An arginine on an exposed stretch of the bacterial flagellar protein FlbD stands out in this site, with an asparagine and two isoleucines following it along the strand. The binder is an antibody Fv. Every structure and binding effect described here is a computational prediction, not a measurement.

Target sequence: MIKVTDFSNNEKYLNPDLIEKMELIPDTLLTLTSGRNIIVREGPSVIIERIVDFRKKCNEKISNPLSIPVEKRQEKEIIEKQ

Starting antibody: VH: QVQLQQSGPELVKPGASVKISCKASGYSSLLYTINWVKQRPGQGLEWIGRIIMYNGSTNYSEKFKGKATLTADKSSSTAYMHLSSLTSVDSAVYFCARHSLDDDSPNSEPYWGQGTSVTVSS VL: DILLTQSPAILSVSPGERVSLSCRASQSVSEALHWYQQRTNGSPRPLIKYADELESGIPSRFSGSGSGTDFTLNINSVESEDIADYFCQQDFGDLSTFGAGTKLELK

This is the structural model for those sequences.
């Protein structure tokens, strides 16, 4: 989930996998996979950074061996063989 | 309240052109589209195209490319549709409709103009 | 272009009956399917947005359902004021289309 702010200044959390495209008009228009559109106060670069940070956190949990130590090694081996 | 007022009826000859206006009032922003829709007598609705009021960006139905041209004057909140090379099949009522670009906005409900009748007679 | 097929073309009903109007898309429009009522000589009136969201001021006897390609407009108990044409519209993406409409009439 990434945080976004609507034009009423309400904070919302959005599943970034549901964003189909972003346009600047002049604020950020998010088009969702449902066909819905929302305008948010954050610029596209801030949203992209939040998406990147979200993806990094998801990969850390998948790759972190604290609970499942084998997964991180398997991902690393696949990348190295390609 | 929110209203869309369209220009009055047009009676024209074949080969002429017309320009229909759609004035939006009661809105505090330009973050909406004006959609244009054709309806011939006793027939259904045909989507012509849309224009984003803020930046003038347009999308057209393939059927109406070369027939319709959409423009906007954002200082007056007025959208225009120019119809060229009119023939009898262009005789119809033409509607404009406002759609918010933001589905989370309290003003997201679409609003329709009253329609503009265009009659092409020889 | 995404084709919307509405059925039936004409529906005759008695007051108080429940009716269902169908709209079928040639490809998925996800939730981006909207319903309009149009009375004789009137402008289209928004009824339902995004398949199942009732517009403000629309009586609760109206409801919608569906997603993807198959959509339904229901009127739980038809009233004389519901005599009109009903259109579905999709606006999934940059282009939009309308169905041909269903004419609702009393017996």
């Amino acid at each position: 989930m990434i945080k976004v702010t609507d034009f009423s200044n309400n904070e919302k959390y959005l599943n970034p996998d549901l964003i189909e495209k972003m346009e600047l008009i002049p604020d950020t228009l998010l088009t969702l996979t449902s066909g819905r559109n929302i305008i948010v106060r954050e610029g596209p670069s801030v949203i992209i950074e939040r998406i990147v940070d979200f993806r990094k956190k998801c990969n850390e949990k998948i790759s972190n061996p604290l609970s499942i130590p084998v997964e991180k090694r398997q991902e690393k081996e696949i990348i190295e063989k390609q | 309240q929110v209203q869309l007022q369209q220009s009055g009826p047009e009676l024209v000859k074949p080969g002429a052109s017309v320009k229909i206006s759609c004035k939006a009032s009661g809105y505090s922003s330009l973050l909406y589209t004006i959609n244009w829709v054709k309806q011939r007598p006793g027939q259904g609705l045909e989507w012509i195209g849309r224009i984003i009021m803020y930046n003038g960006s347009t999308n057209y139905s393939e059927k109406f490319k070369g027939k319709a041209t959409l423009t906007a004057d954002k200082s007056s909140s007025t959208a225009y549709m120019h119809l060229s090379s009119l023939t009898s099949v262009d005789s119809a009522v033409y509607f404009c409709a406002r759609h918010s670009l933001d589905d989370d906005s309290p003003n997201s409900e679409p609003y329709w103009g009253q329609g503009t009748s265009v009659t092409v007679s020889s | 272009d995404i084709l919307l097929t509405q059925s039936p073309a004409i529906l005759s009903v008695s007051p108080g009956e429940r009716v269902s109007l169908s709209c079928r898309a040639s490809q998925s429009v996800s939730e981006a399917l909207h319903w309009y009522q149009q009375r004789t000589n009137g402008s289209p009136r928004p009824l339902i947005k995004y398949a199942d969201e009732l517009e403000s001021g629309i009586p609760s006897r109206f409801s919608g359902s569906g997603s993807g390609t198959d959509f339904t407009l229901n009127i739980n108990s038809v009233e004389s004021e519901d005599i009109a044409d009903y259109f579905c519209q999709q606006d999934f993406g940059d282009l939009s289309t309308f169905g041909a409409g269903t004419k609702l009439e009393l017996k």

Numbering runs sequentially along each chain. Antibody residues are marked HC (heavy chain) or LC (light chain); unmarked residues belong to FlbD. Each variant is compared with the reference, the best design so far.

## Variant 1

If HC Y54W, HC D103I and LC D94G were the only changes, would binding stay the same?

Prediction: No, it falls sharply, and no reliable pose emerges. In the reference, HC Tyr54 rests on Ile25 and Pro26, HC Asp103 hydrogen-bonds to the Asn37 backbone, and LC Asp94 forms a salt bridge with Lys21. All three change together, so none can be singled out.

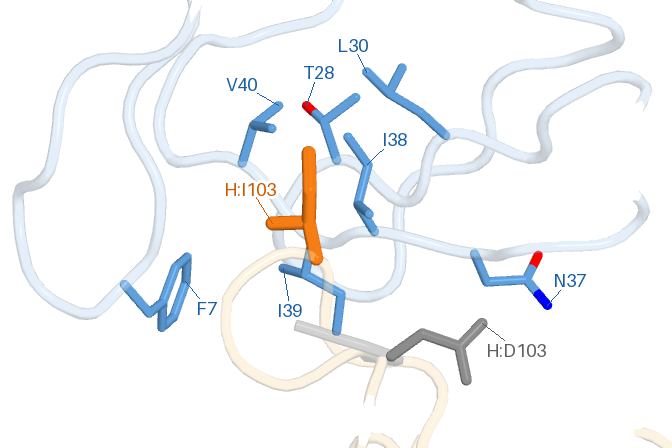
HC D103I laid onto the reference pose near Asn37, Ile38 and Ile39, with the old side chain gray, the new one orange and the target blue. Only one of the repeated predictions is pictured each time, with dashes for its possible hydrogen bonds; the text counts only contacts that most of the models share.

## Variant 2

Does HC D102M make a better or a worse binder?

Prediction: A worse one. HC Asp102, in CDR-H3, touches Ile38 and Ile39 and hydrogen-bonds to the Ile39 backbone. Methionine gives up that bond and lies against Phe7 and Ile39, while HC Asp104 comes near the like-charged Asp6. In this setting, the costs seem to outweigh the new hydrophobic contact.

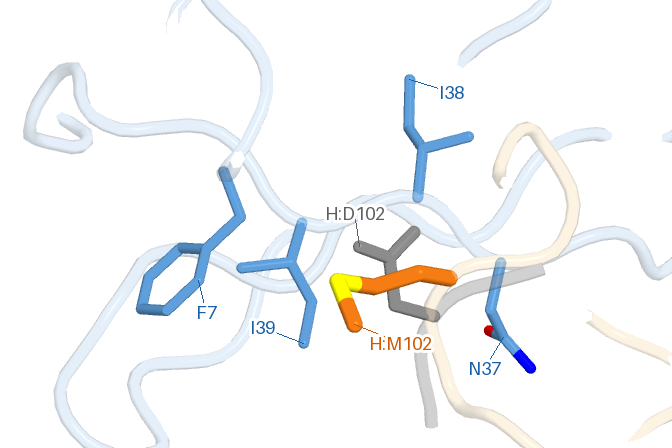
HC D102M beside Phe7, Ile38 and Ile39.

## Variant 3

Is LC F92Y expected to raise affinity?

Prediction: No, it stays about level. LC Phe92, in CDR-L3, covers Ser34 and Gly35. Tyrosine keeps only the Gly35 contact, and its hydroxyl finds no steady partner.

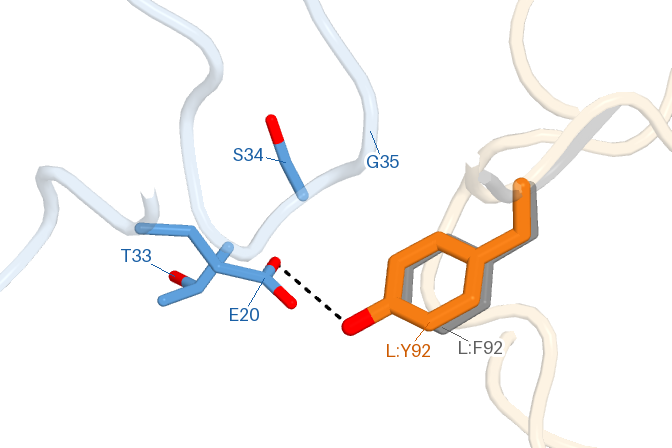
LC F92Y with Glu20, Ser34 and Gly35.

## Variant 4

Would binding be unchanged by HC Y54R alone?

Prediction: No, it increases. The CDR-H2 tyrosine lies on Ile25 and Pro26. Arginine keeps Pro26 and adds a salt bridge to Asp27, while HC Asn55 takes up contact with Ile25. A long cationic side chain plausibly suits a loop with a hydrophobic surface beside an acid. This becomes the reference.

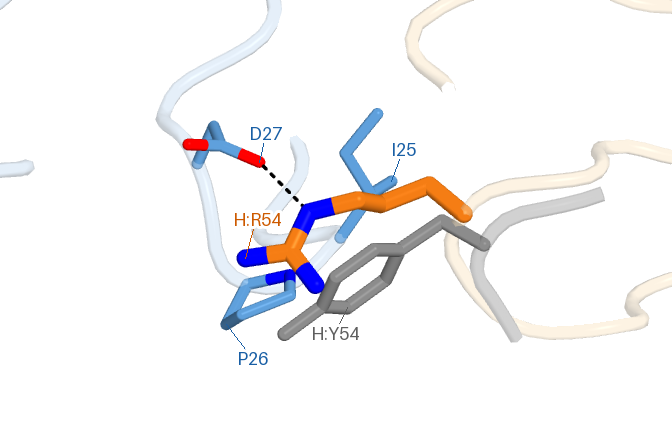
HC Y54R beside Ile25, Pro26 and Asp27.

## Variant 5

How would you judge HC L31R, LC E31D and LC D94P together?

Prediction: A much worse binder. HC Arg31 keeps the leucine's contacts with Phe7 and Ile39 and pairs with Asp27. However, the shorter LC Asp31 loses the Arg36 salt bridge and the backbone bond to Ser34, and proline cannot form the Lys21 salt bridge. The light-chain losses are likely, though unisolated, causes.

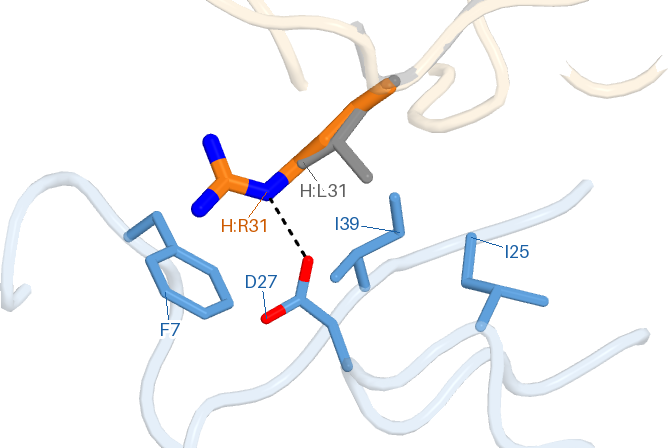
HC L31R with Phe7, Asp27 and Ile39.

## Variant 6

Should HC R54Y with HC H99S increase affinity?

Prediction: No, a decrease is expected. Tyrosine returns to Ile25 and Pro26 but forfeits the Asp27 salt bridge. HC position 99 has no lasting target contact with either residue. The result agrees with variant 4 in favoring arginine, although the second mutation may contribute.

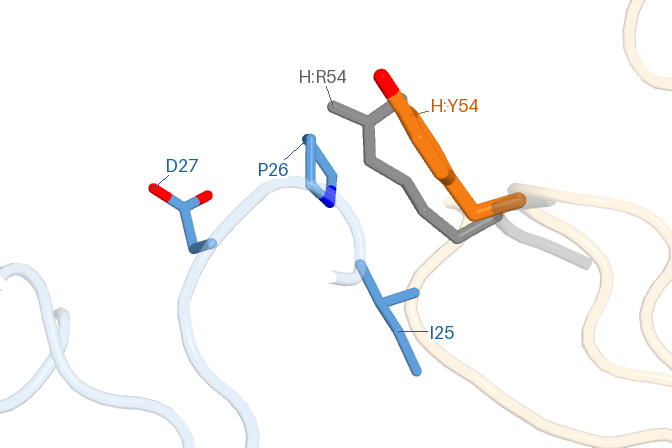
HC R54Y beside Ile25, Pro26 and Asp27.

## Variant 7

With HC Arg54 now present, would LC F92Y leave binding the same?

Prediction: Yes, roughly. Both rings sit on Gly35, and this time the hydroxyl hydrogen-bonds to Glu20. An exposed hydrogen bond may only repay the cost of displacing water. The reference stands.

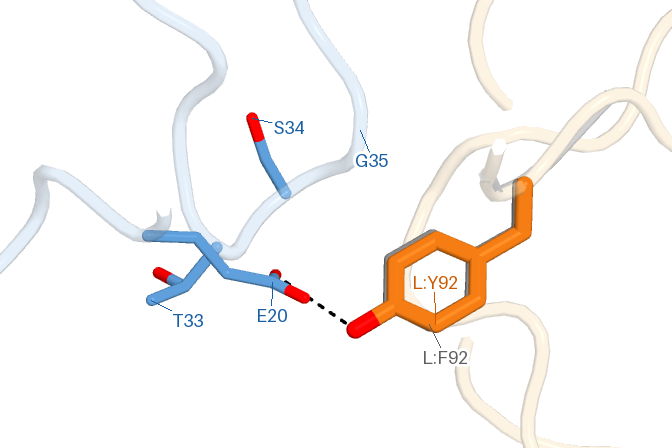
LC F92Y with Glu20 and Gly35.

## Variant 8

Is the binder better or worse with HC L101A?

Prediction: Much worse. HC Leu101 only grazes Ile25, Leu29, Asn37, Ile38 and Ile39, and alanine still brushes three of them. Such light contacts hardly explain the drop. Leucine may fill a shallow hydrophobic space or support the shape of CDR-H3.

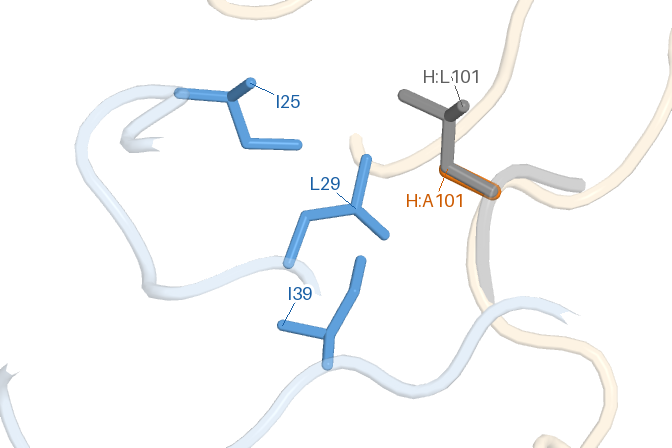
HC L101A near Ile25, Leu29 and Ile39.

## Variant 9

Would you expect higher affinity from HC S29N?

Prediction: No real change is expected. Neither small polar residue at this CDR-H1 position holds a contact with the target, and the mutation is not kept.

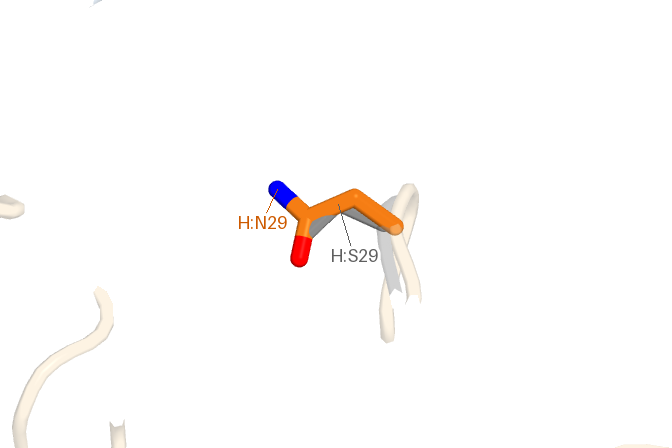
HC S29N, with no target residue close enough to draw.

## Variant 10

Would binding hold steady with HC L101H, LC S30R and LC Y50F?

Prediction: No, it drops steeply. Histidine presses on Ile25 and Ile39, which leucine only grazes. LC Arg30 keeps the serine's contacts with Thr33 and Ser34 and adds a salt bridge to Glu20, while LC Phe50 stays on Arg36. Yet two salt bridges disappear, LC Glu31 with Arg36 and LC Asp94 with Lys21. The new contacts may come at the expense of the overall fit.

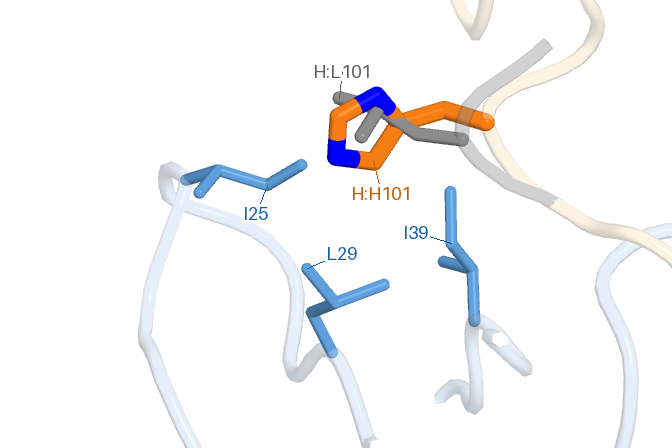
HC L101H near Ile25, Leu29 and Ile39.

## Variant 11

Do HC D102M and LC F92Y together make a better or a worse binder?

Prediction: A better one. Methionine again trades the Ile39 backbone bond for packing on Phe7 and Ile39. Tyrosine stays on Gly35 and bonds to Glu20, and HC Leu101 settles against Ile39. Neither mutation helps in its solo trials, but methionine is never tested alone alongside HC Arg54, so the gain could reflect the pairing or that background. Both enter the reference.

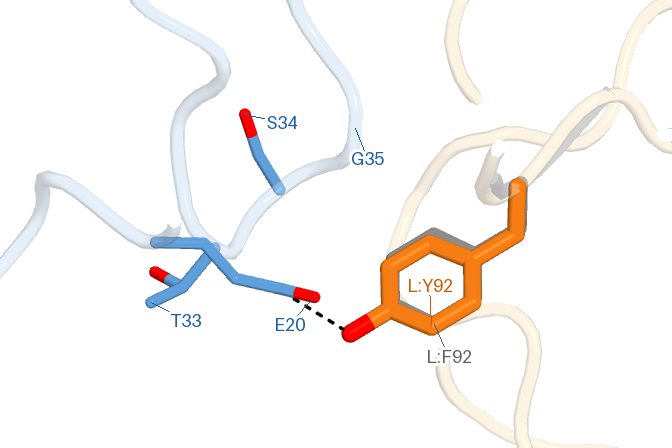
LC F92Y with Glu20 and Gly35.

## Variant 12

Is HC D103Y expected to strengthen binding?

Prediction: No, a large decrease is expected. HC Asp103 has two hydrogen bonds to the Asn37 backbone, one from its own main chain. Tyrosine lies against Arg36 and Ile38 but makes neither bond, and HC Asp104 leaves Ile38. Packing apparently cannot replace this hold on the strand.

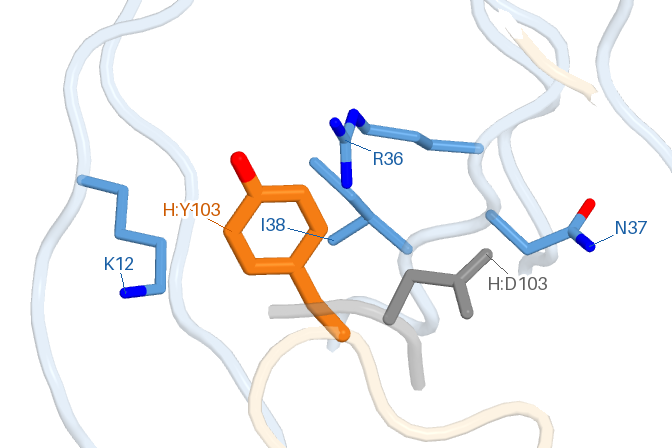
HC D103Y beside Arg36, Asn37 and Ile38.

## Variant 13

If only HC R54H and HC D103K changed, would binding remain the same?

Prediction: No, it falls greatly, leaving no trustworthy pose. Histidine is shorter than arginine and mostly neutral, a poorer partner for Asp27. Lysine replaces the aspartate that bonds to Asn37 and would bring positive charge near Arg36. Either could be responsible.

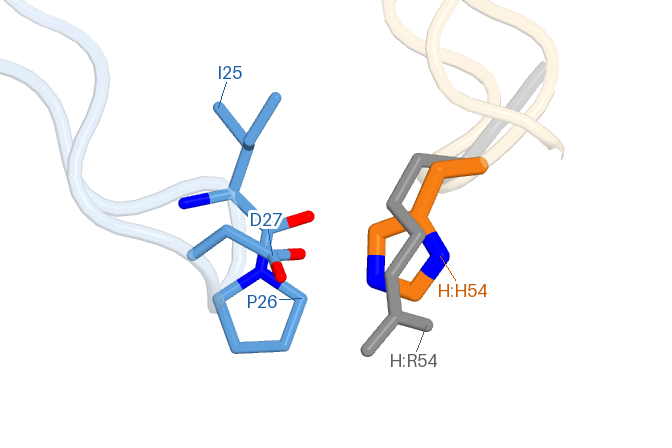
HC R54H laid onto the reference pose near Ile25, Pro26 and Asp27.

## Variant 14

What is your verdict on HC S29N, HC H99K and HC E109N together?

Prediction: A better binder. In this reference HC Ser29 touches Phe7, and asparagine does the same. The two CDR-H3 positions have no persistent target contact before or after, so contacts do not explain the gain. An effect on loop shape or overall charge is possible. All three carry forward.

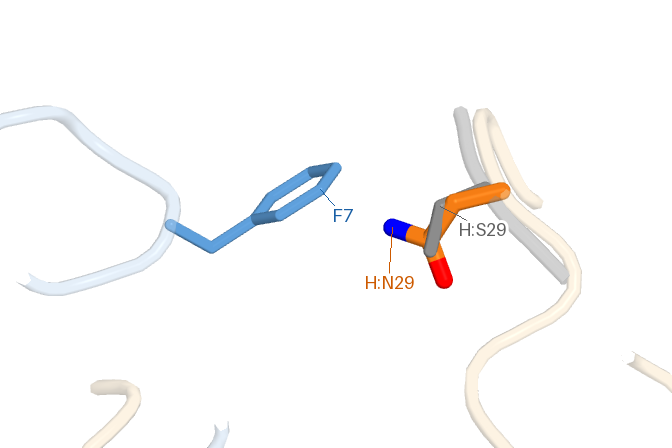
HC S29N beside Phe7.

## Variant 15

Should affinity rise with HC L101T?

Prediction: No, it should fall sharply. HC Leu101 now rests on Leu29, whereas threonine touches Ile39 instead. As with alanine, a smaller and less hydrophobic side chain seems unable to do the leucine's job.

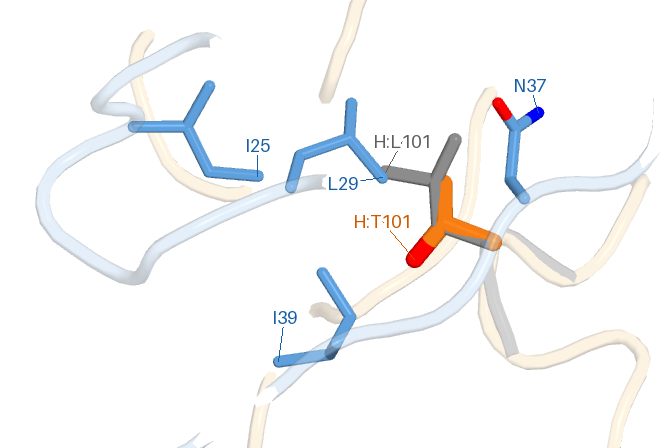
HC L101T near Leu29 and Ile39.

## Variant 16

Would HC N29F with HC D103N leave binding where it is?

Prediction: No, it decreases greatly. Phenylalanine loses the Phe7 contact. HC Asn103 still touches Arg36 and Asn37, but both hydrogen bonds to the Asn37 backbone are gone, and HC Met102 and HC Asp104 slip off Ile39 and Ile38. This echoes variant 12, though the two mutations cannot be separated.

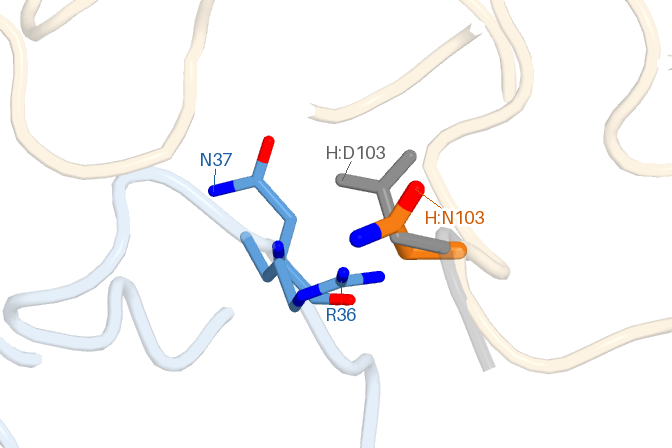
HC D103N beside Arg36 and Asn37.

## Variant 17

Do HC N55D, HC D104R and LC A32T improve or impair the binder?

Prediction: They impair it severely, and its position becomes uncertain. In the reference, HC Asn55 touches Ile25, LC Ala32 skims Ser34 and Gly35, and HC Asp104 pairs with Lys12 despite lying near Asp6. Arginine could suit Asp6 but would repel Lys12, one possible cause among three mutations.

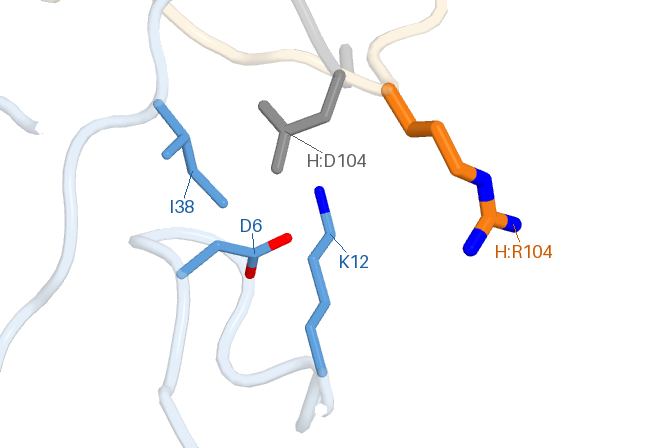
HC D104R laid out with Asp6, Lys12 and Ile38.

## Variant 18

Are HC L101H and LC A32K expected to increase affinity?

Prediction: No, a large decrease is expected, with no dependable pose. Histidine replaces the leucine on Leu29 with a polar ring, and lysine puts a long charged chain where alanine just reaches Ser34 and Gly35. Either might spoil the fit.

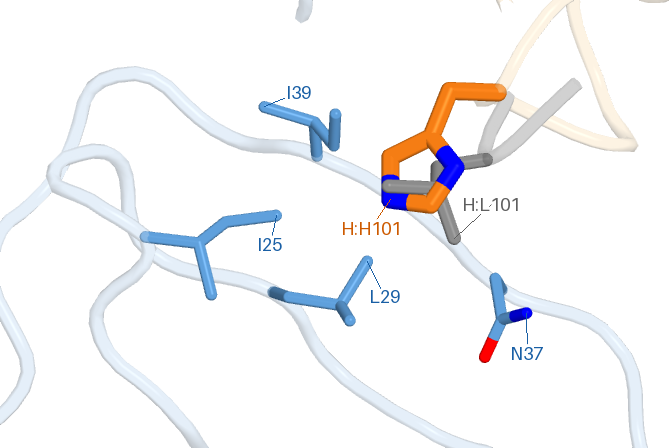
HC L101H near Ile25, Leu29 and Ile39.

## What does FlbD want from a binder?

The best design is variant 14, predicted to bind far better than the start. It carries HC S29N, Y54R, H99K, D102M and E109N, plus LC F92Y.

Its sequence: VH: QVQLQQSGPELVKPGASVKISCKASGYSNLLYTINWVKQRPGQGLEWIGRIIMRNGSTNYSEKFKGKATLTADKSSSTAYMHLSSLTSVDSAVYFCARKSLMDDSPNSNPYWGQGTSVTVSS VL: DILLTQSPAILSVSPGERVSLSCRASQSVSEALHWYQQRTNGSPRPLIKYADELESGIPSRFSGSGSGTDFTLNINSVESEDIADYFCQQDYGDLSTFGAGTKLELK

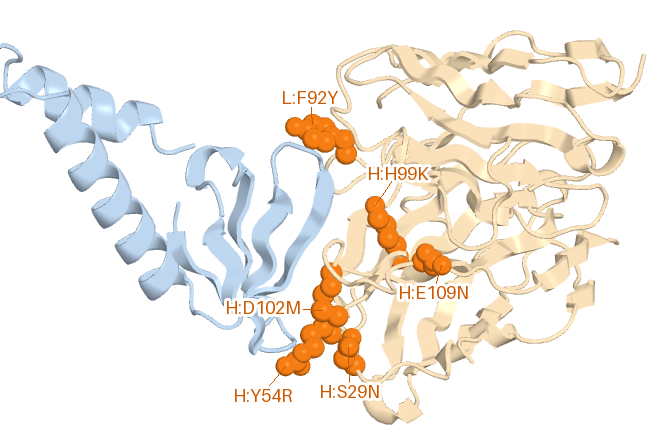
The final complex, with the target pale blue, the binder pale orange and side chains that differ from the start as orange spheres.

The predictions favor a CDR-H3 that holds the target strand, with HC Asp103 bonded to the Asn37 backbone and HC Leu101 facing the hydrophobic surface around Leu29. Every variant replacing either fares much worse. HC Leu31 and HC Met102 cover Phe7 and Ile39, although methionine's benefit depends on context.

Around this core, the predictions favor complementary charges, most clearly HC Arg54 against Asp27. The best design also keeps HC Asp104 on Lys12, LC Glu31 and LC Glu53 on Arg36, and LC Asp94 on Lys21, though these are never tested singly. Either phenylalanine or tyrosine serves at LC position 92, over Gly35.

The changes to avoid, on these predictions, are a smaller or polar residue at HC position 101, anything that loosens the bonds to Asn37, and combinations that gain one salt bridge while giving up established ones.